Researcher: The target is a bacterial FHA domain-containing protein. Its site combines a partly hydrophobic helical surface with loops rich in lysine and arginine.

Target: MAKLIFDYPFMEKEYILDKDEIYIGRLATNDLSIPDYKIFKKLPVTTQKELLNLLTKVSRRHAKITFKNGKYYIQDIGTKGVGSKYGTYVNEIKLEVKKEYPLSPGDRIRFGSVECIFED

Starting minibinder: QNEEEEEDEDEDEEDREIRKFIRIMLYIAEKLEKKIESGEGGEEVKIALKITEKILDILLDAYFQF

This is the structural model for those sequences.
Amino acid sequence: MAKLIFDYPFMEKEYILDKDEIYIGRLATNDLSIPDYKIFKKLPVTTQKELLNLLTKVSRRHAKITFKNGKYYIQDIGTKGVGSKYGTYVNEIKLEVKKEYPLSPGDRIRFGSVECIFED
Amino acid sequence: QNEEEEEDEDEDEEDREIRKFIRIMLYIAEKLEKKIESGEGGEEVKIALKITEKILDILLDAYFQF
Repeated sequence: MAKLIFDYPFMEKEYILDKDEIYIGRLATNDLSIPDYKIFKKLPVTTQKELLNLLTKVSRRHAKITFKNGKYYIQDIGTKGVGSKYGTYVNEIKLEVKKEYPLSPGDRIRFGSVECIFED
Repeated sequence: QNEEEEEDEDEDEEDREIRKFIRIMLYIAEKLEKKIESGEGGEEVKIALKITEKILDILLDAYFQF
């Protein structure tokens, strides 16, 4: 089962890619929100304060992952479809806006300042 | 990279103002918590913290939920 691995106090460790289209962004209305708001709001105030700058670099609607023809793709979208402000990166290479990038196991994905690893 | 840029596509002026207010409320909440930990301040500090936390909750909802 394909998944994203996070290592932050504001996220579950694993997010299972269980839909053909997964929207990713800062708002809880995304399929995958960064932060997981239920987790973040329970963190100590000091921790919330320390982590806020990472979270403000995630766009409200940052990126999406799609599954098609047996393969996962990621693309940078931004809230208005013109790109996230701080970018989406795979293995430190910045994605072109709305251009699909094929994911391979072990790929490191970064949404602004927040990163995860794609495993399949 | 200055997070206070005014006219980017992923953050409008309202988002930016909410974010600034969140920072202020977190700072205040942290200071009030430290007063309680040190044994300083009485019931008024605890009440002020509860009020600050309620305001913070509203702001966090606006910034992350919607």

Modeller: All structures and binding effects here are computed, not measured, and may be mistaken. Substituted positions always belong to the binder, and the residues they touch to the target.

Researcher: The first trial makes E to P at position 9, I to A at 22 and Y to F at 63. The originals touch target V82, L52, and R26 and T56, respectively. Is that a predicted upgrade or downgrade?

Modeller: A large downgrade, with no reliable pose. Alanine may leave L52 poorly covered, but any of the three could be responsible.

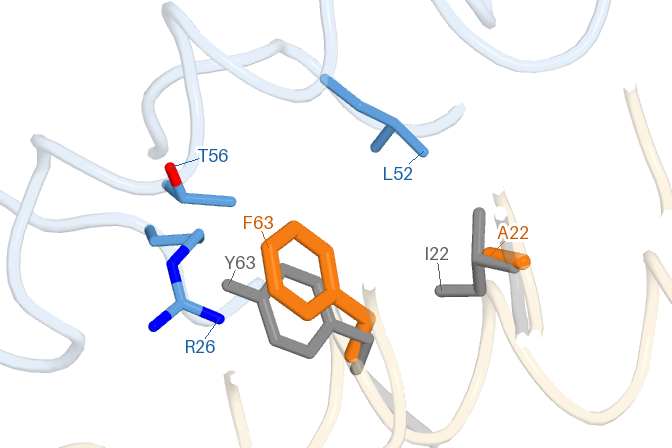
Y63F and I22A near target R26, L52 and T56, with old side chains gray, new ones orange and target residues blue. Here and below, any dashes link polar atoms that lie close in one sampled model; some don't hold up in repeat predictions, and the text doesn't count them.

Researcher: Next come E to D at positions 9 and 11, and L to E at 60. E9 lies against V82, E11 has no steady partner, and L60 rests on Y37. Is predicted binding worse or better?

Modeller: Better, making this the current lead. D11 forms a salt bridge with target K85, D9 grazes R60, and E60 still rests on Y37. The new charge pair may help, though it isn't isolated.

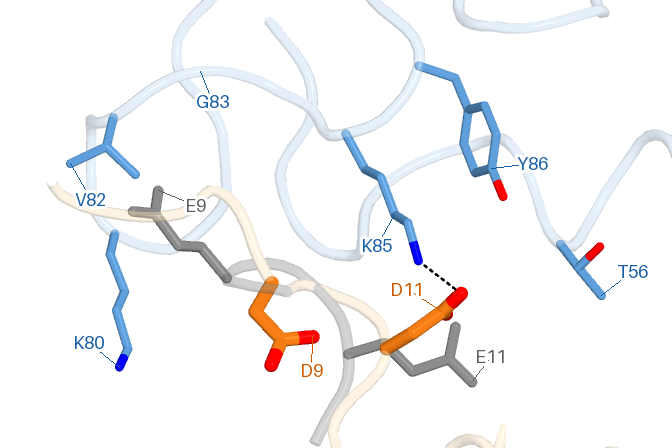
E9D and E11D near target K80, V82 and K85.

Researcher: Suppose the current lead acquires D to N at position 8, E to D at 14 and Y to F at 63. D8 hydrogen-bonds to K85's backbone, E14 is free, and Y63 meets R26 and T56. Which way would binding move?

Modeller: Downward, the prediction says. N8 loses K85, D14 stays free, and F63 keeps the tyrosine's contacts. Removing an acid beside a lysine plausibly contributes.

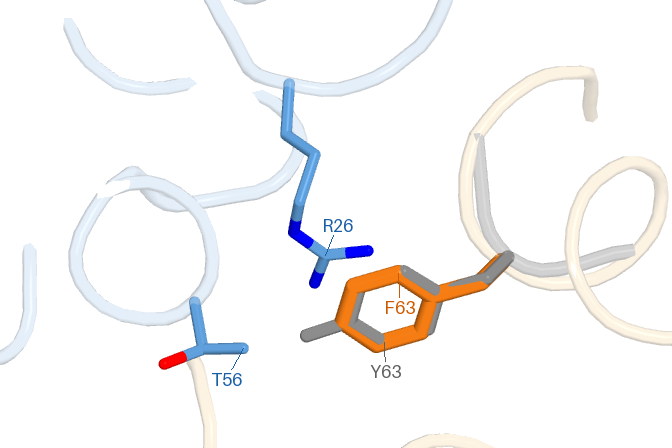
Y63F with target R26 and T56.

Researcher: Take D to L at position 10, L to Y at 56 and E to V at 60. D10 hydrogen-bonds to S59 and T79, L56 brushes Q48, and E60 touches Y37. Weaker or stronger?

Modeller: Much weaker, as modelled. Y56 hydrogen-bonds to Q48 and V60 reaches F40, but L10 loses its partners, and binder D15 loses target R60. Leucine cannot accept hydrogen bonds from hydroxyls, which probably unsettles the loop.

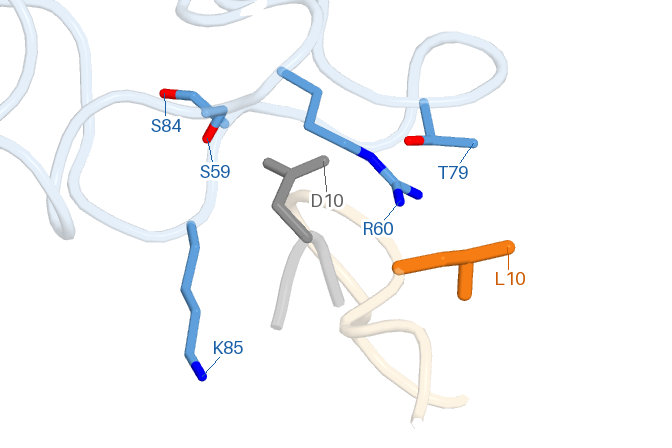
D10L near target S59, T79 and K85.

Researcher: Comment on L to V at position 26, E to L at 33 and Y to E at 63. L26 lies across V45, Q48 and K49, E33 grazes V45, and Y63 meets R26 and T56.

Modeller: They strongly disfavour predicted binding, and no dependable pose emerges. Shortening binder L26 and removing the ring at 63 could both cost buried surface.

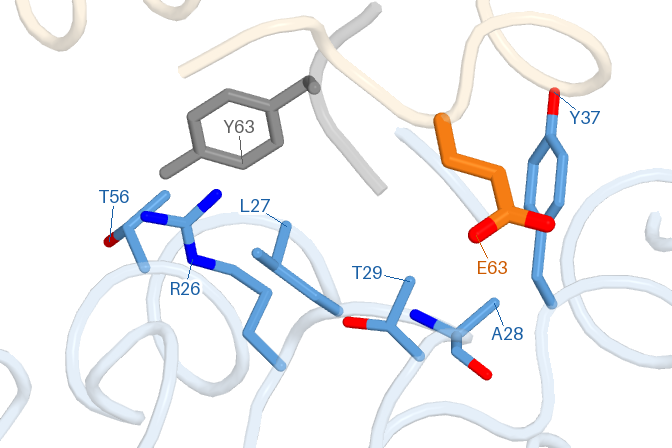
Y63E laid onto the earlier pose, near target R26 and T56.

Researcher: Is D to N at position 8, with Q to L at 65, an upgrade or a downgrade? D8 holds K85, and Q65 touches Y37.

Modeller: A predicted downgrade. L65 keeps Y37, while N8 only skims K85. Both trials with N8 fall back, suggesting that the charge matters, though neither changes it alone.

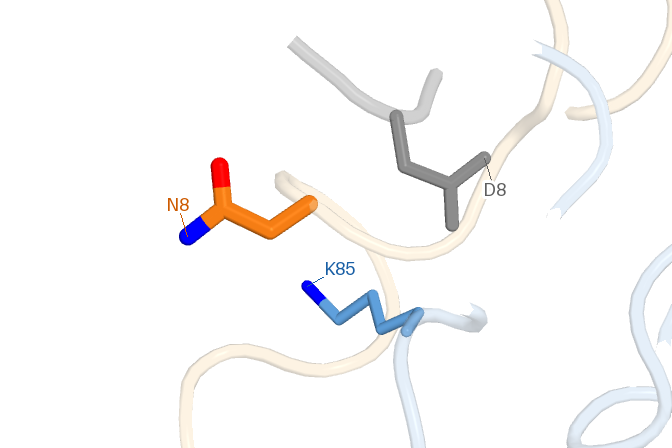
D8N and target K85, with the old binder laid onto the new pose.

Researcher: Is binding worse or better with L to Q at position 26, E to L at 60 and Y to D at 63? L26 covers V45, Q48 and K49, E60 meets Y37, and Y63 meets R26 and T56.

Modeller: Far worse in the prediction, with no trustworthy placement. L60 was tolerated in the starting design, so suspicion falls on the polar replacements at 26 and 63.

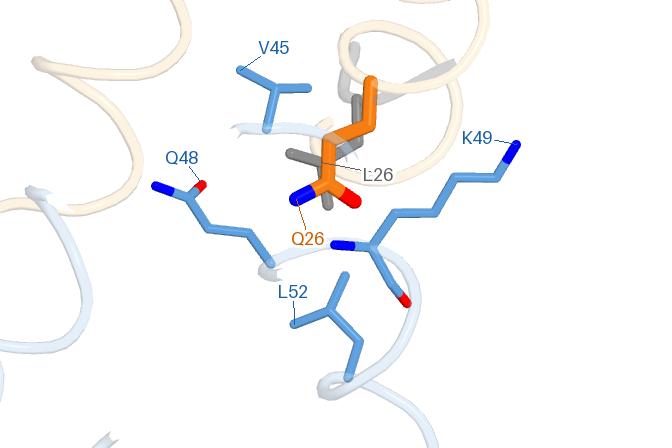
L26Q near target V45, Q48 and K49.

Researcher: Imagine D to Y at position 12, E to Y at 30 and Q to W at 65. D12 pairs with R60, E30 with K49 and T46, and Q65 touches Y37. Where would binding go?

Modeller: Most likely sharply downward, as the computed pose becomes uncertain. Aromatic rings cannot replace the salt bridges, and their bulk may be hard to accommodate.

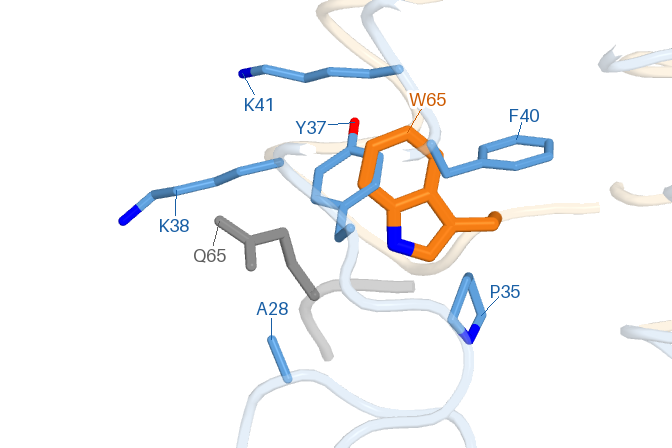
Q65W laid onto the earlier pose, near target P35, Y37 and F40.

Researcher: Would E to F at position 6, D to E at 12 and F to S at 66 bind weaker or stronger? E6 skims K80 and V82, D12 pairs with R60, and F66 grazes L27.

Modeller: Probably neither; the predictions are roughly equal, and the current lead stays. F6 has no steady partner, E12 keeps the salt bridge, and S66 still grazes L27. The binder's ends seem to contribute little.

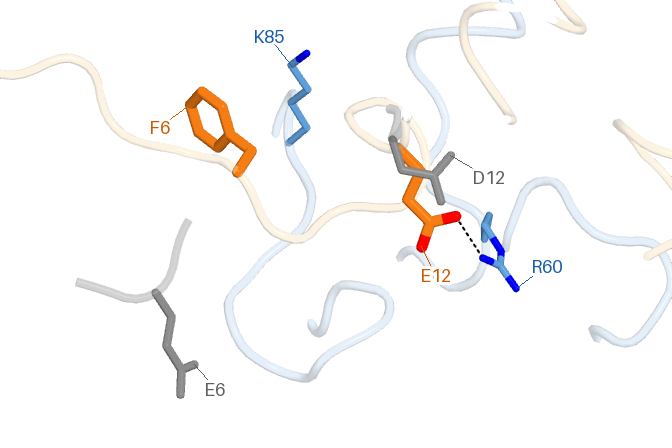
E6F and D12E with target R60 and K85, the old binder laid onto the new pose.

Researcher: Do E to H at position 6 and E to G at 33 favour binding? The glutamates only brush the target, E6 at K80 and V82, E33 at V45.

Modeller: They neither favour nor disfavour predicted binding. Both replacements lack steady contacts, but there was apparently little to lose.

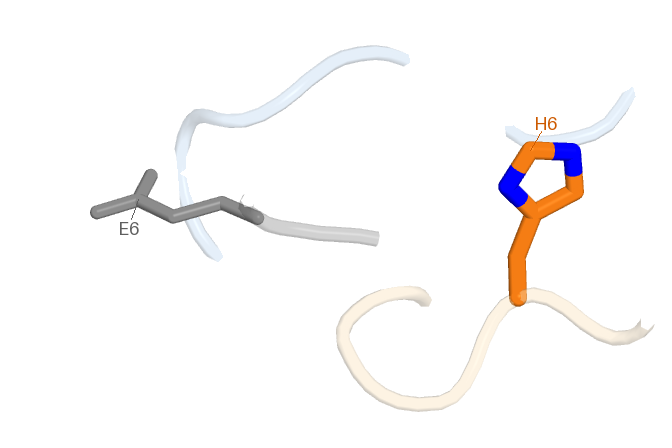
E6H, the old binder laid onto the new pose, with no target residue close enough to draw.

Researcher: Consider D to K at position 12 and E to P at 30, where the acids pair with R60 and K49, and E30 also hydrogen-bonds to T46. Upgrade or downgrade?

Modeller: A large predicted downgrade, without a credible pose. Lysine could repel target R60, while proline removes an acid and probably distorts the binder's first helix.

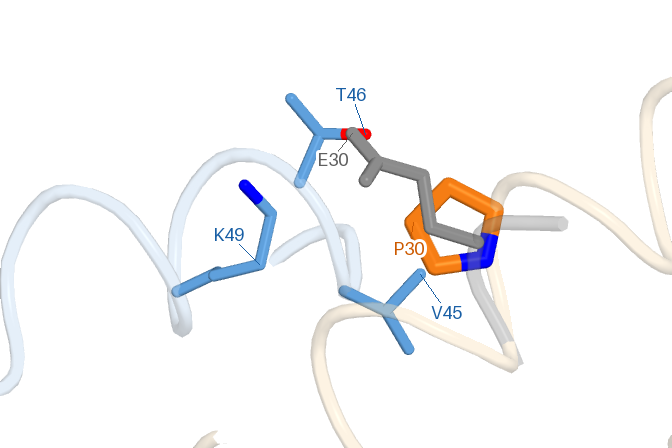
E30P laid onto the earlier pose, near target V45, T46 and K49.

Researcher: What about D to P at position 12 and R to Y at 19? D12 pairs with R60, and R19 leans on T56. Worse or better?

Modeller: Better by prediction, so this becomes the current lead. P12 nestles against R60, Y19 covers L52 as well as T56, and binder D10 gains a hydrogen bond to K85's backbone. Proline may stiffen the loop, and a ring should suit leucine better than arginine does. The credit can't be divided, but the salt bridge at 12 looks dispensable.

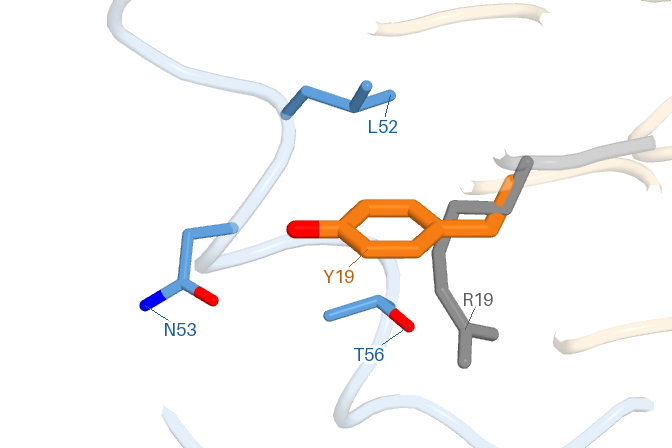
R19Y near target L52, N53 and T56.

Researcher: If that design acquires Y to F at position 63 and F to N at 66, which way does binding move? Y63 now hydrogen-bonds to T56 while lying against R26, and F66 grazes L27.

Modeller: Downward, according to the model. F63 touches the same partners but cannot hydrogen-bond to T56, and N66 still grazes L27. Every trial with F63 fares worse, which points to the hydroxyl without isolating it.

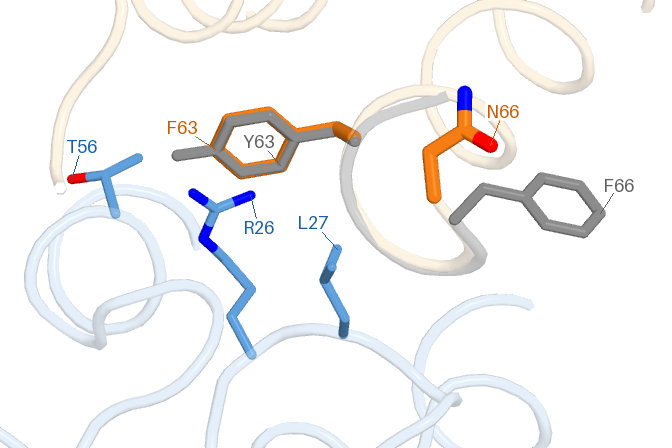
Y63F and F66N with target R26, L27 and T56.

Researcher: Now P to S at position 12, D to N at 61 and F to L at 66. P12 touches R60, D61 hydrogen-bonds to Y37 and pairs with K41, and F66 brushes L27. Weaker or stronger?

Modeller: Expected to be weaker. S12 leaves R60, N61 loses K41 and hardly reaches Y37, and L66 changes little. Binder D10 also shifts its hydrogen bonds. A looser loop and the missing charge could both contribute.

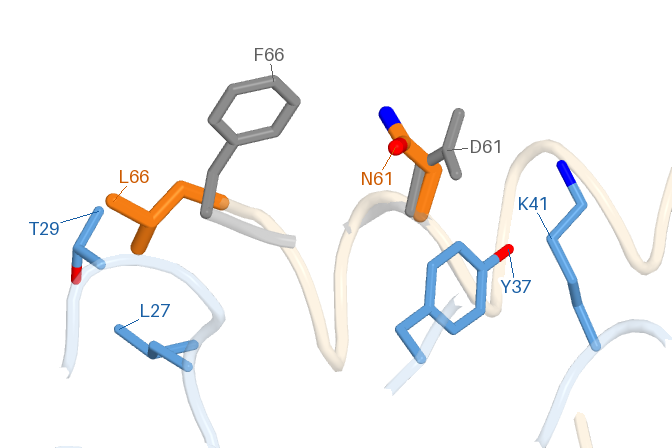
D61N and F66L near target L27, Y37 and K41.

Researcher: Comment on D to N at position 15, D to E at 57 and E to L at 60. D15 bridges R26 and R60, D57 pairs with K41, and E60 touches Y37.

Modeller: They heavily disfavour modelled binding. E57 and L60 keep their partners, but N15 scarcely reaches the arginines. Neutralizing an acid between positive charges is the likeliest cause.

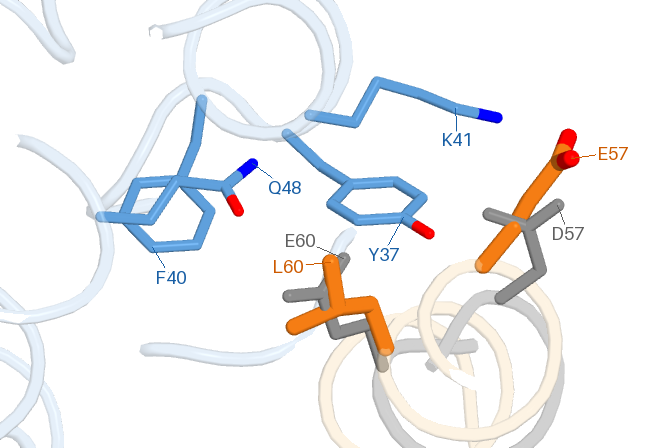
E60L and D57E near target Y37, F40 and K41.

Researcher: Is D to V at position 11, E to D at 14 and D to N at 15 an upgrade or a downgrade? D11 pairs with K85, E14 skims R60, and D15 bridges R26 and R60.

Modeller: A steep predicted downgrade, leaving no convincing pose. N15 again accompanies a large drop, and valine removes another acid facing the target's basic loops.

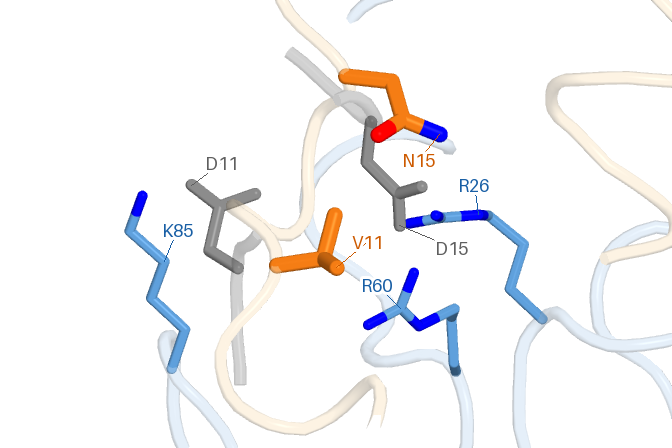
D15N and D11V near target R26, R60 and K85.

Researcher: Is binding worse or better with E to V at position 6 and I to L at 22? E6 has no steady contact now, and I22 sits against L52.

Modeller: Neither; the prediction is essentially unchanged, and the current lead stands. V6 stays free and L22 still meets L52, so a similarly sized hydrophobe seems to serve.

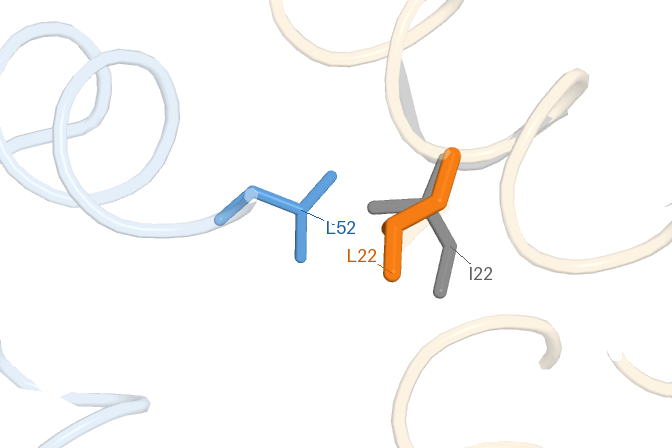
I22L with target L52.

Researcher: Suppose we take D to H at position 9, L to A at 26 and Q to M at 65. D9 touches K80 and V82, L26 spans V45, Q48 and K49, and Q65 meets Y37. Where does binding go?

Modeller: Far downward, the model predicts. H9 just grazes T79, A26 retains only K49, and M65 keeps Y37. Binder E30 also loses its hydrogen bond to T46. Alanine probably leaves a gap, though the lost acid may matter too.

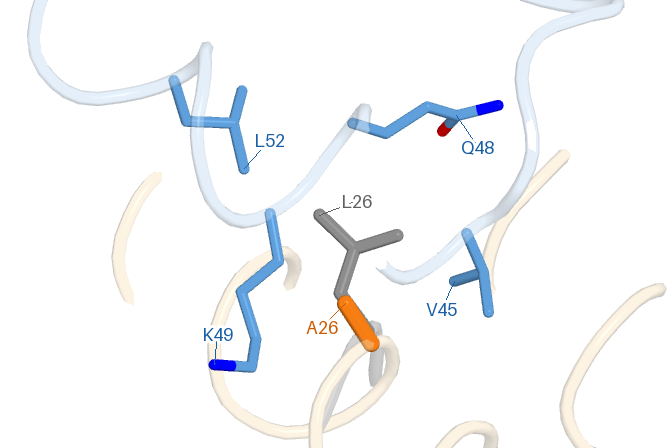
L26A near target V45, Q48 and K49.

Researcher: Which design finishes best, and what does this target want?

Modeller: The current lead, predicted to bind better than the start through a confidently modelled interface. It carries E to D at positions 9 and 11, D to P at 12, R to Y at 19 and L to E at 60.

Final design: QNEEEEEDDDDPEEDREIYKFIRIMLYIAEKLEKKIESGEGGEEVKIALKITEKILDILEDAYFQF

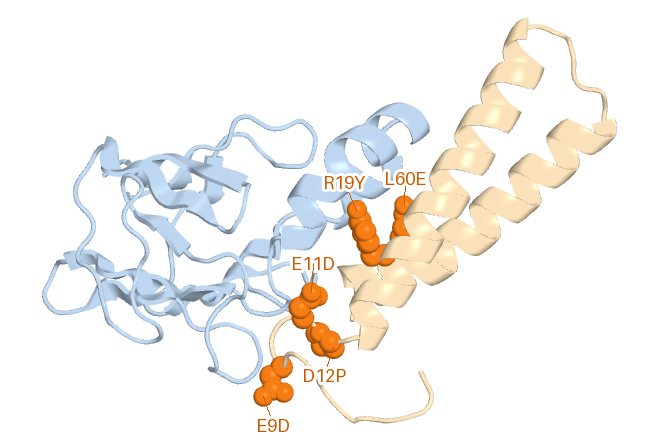
The final complex, target pale blue and binder pale orange, with changed side chains as orange spheres.

Modeller: The predictions favour acids facing the target's positive charges: binder D8 and D11 at K85, D15 between R26 and R60, E30 at K49, and D57 and D61 at K41. Binder D10 supplies hydrogen bonds to S59 and T79, and proline fits at 12.

They also favour substantial hydrophobic side chains along the first helix, with Y19 and isoleucine or leucine at 22 over target L52, and L26 over V45. Binder Y63 offers a ring to R26 and a hydroxyl to T56. Binder F64, never varied, lies among target P35, Y37, F40 and L55.

Positions 6, 33 and 66 appear tolerant. Since substitutions always come in groups, the cautions are inferences: avoid neutralizing binder D8, D10, D15 or D61, making L26 smaller or polar, replacing Y63, or putting proline at 30.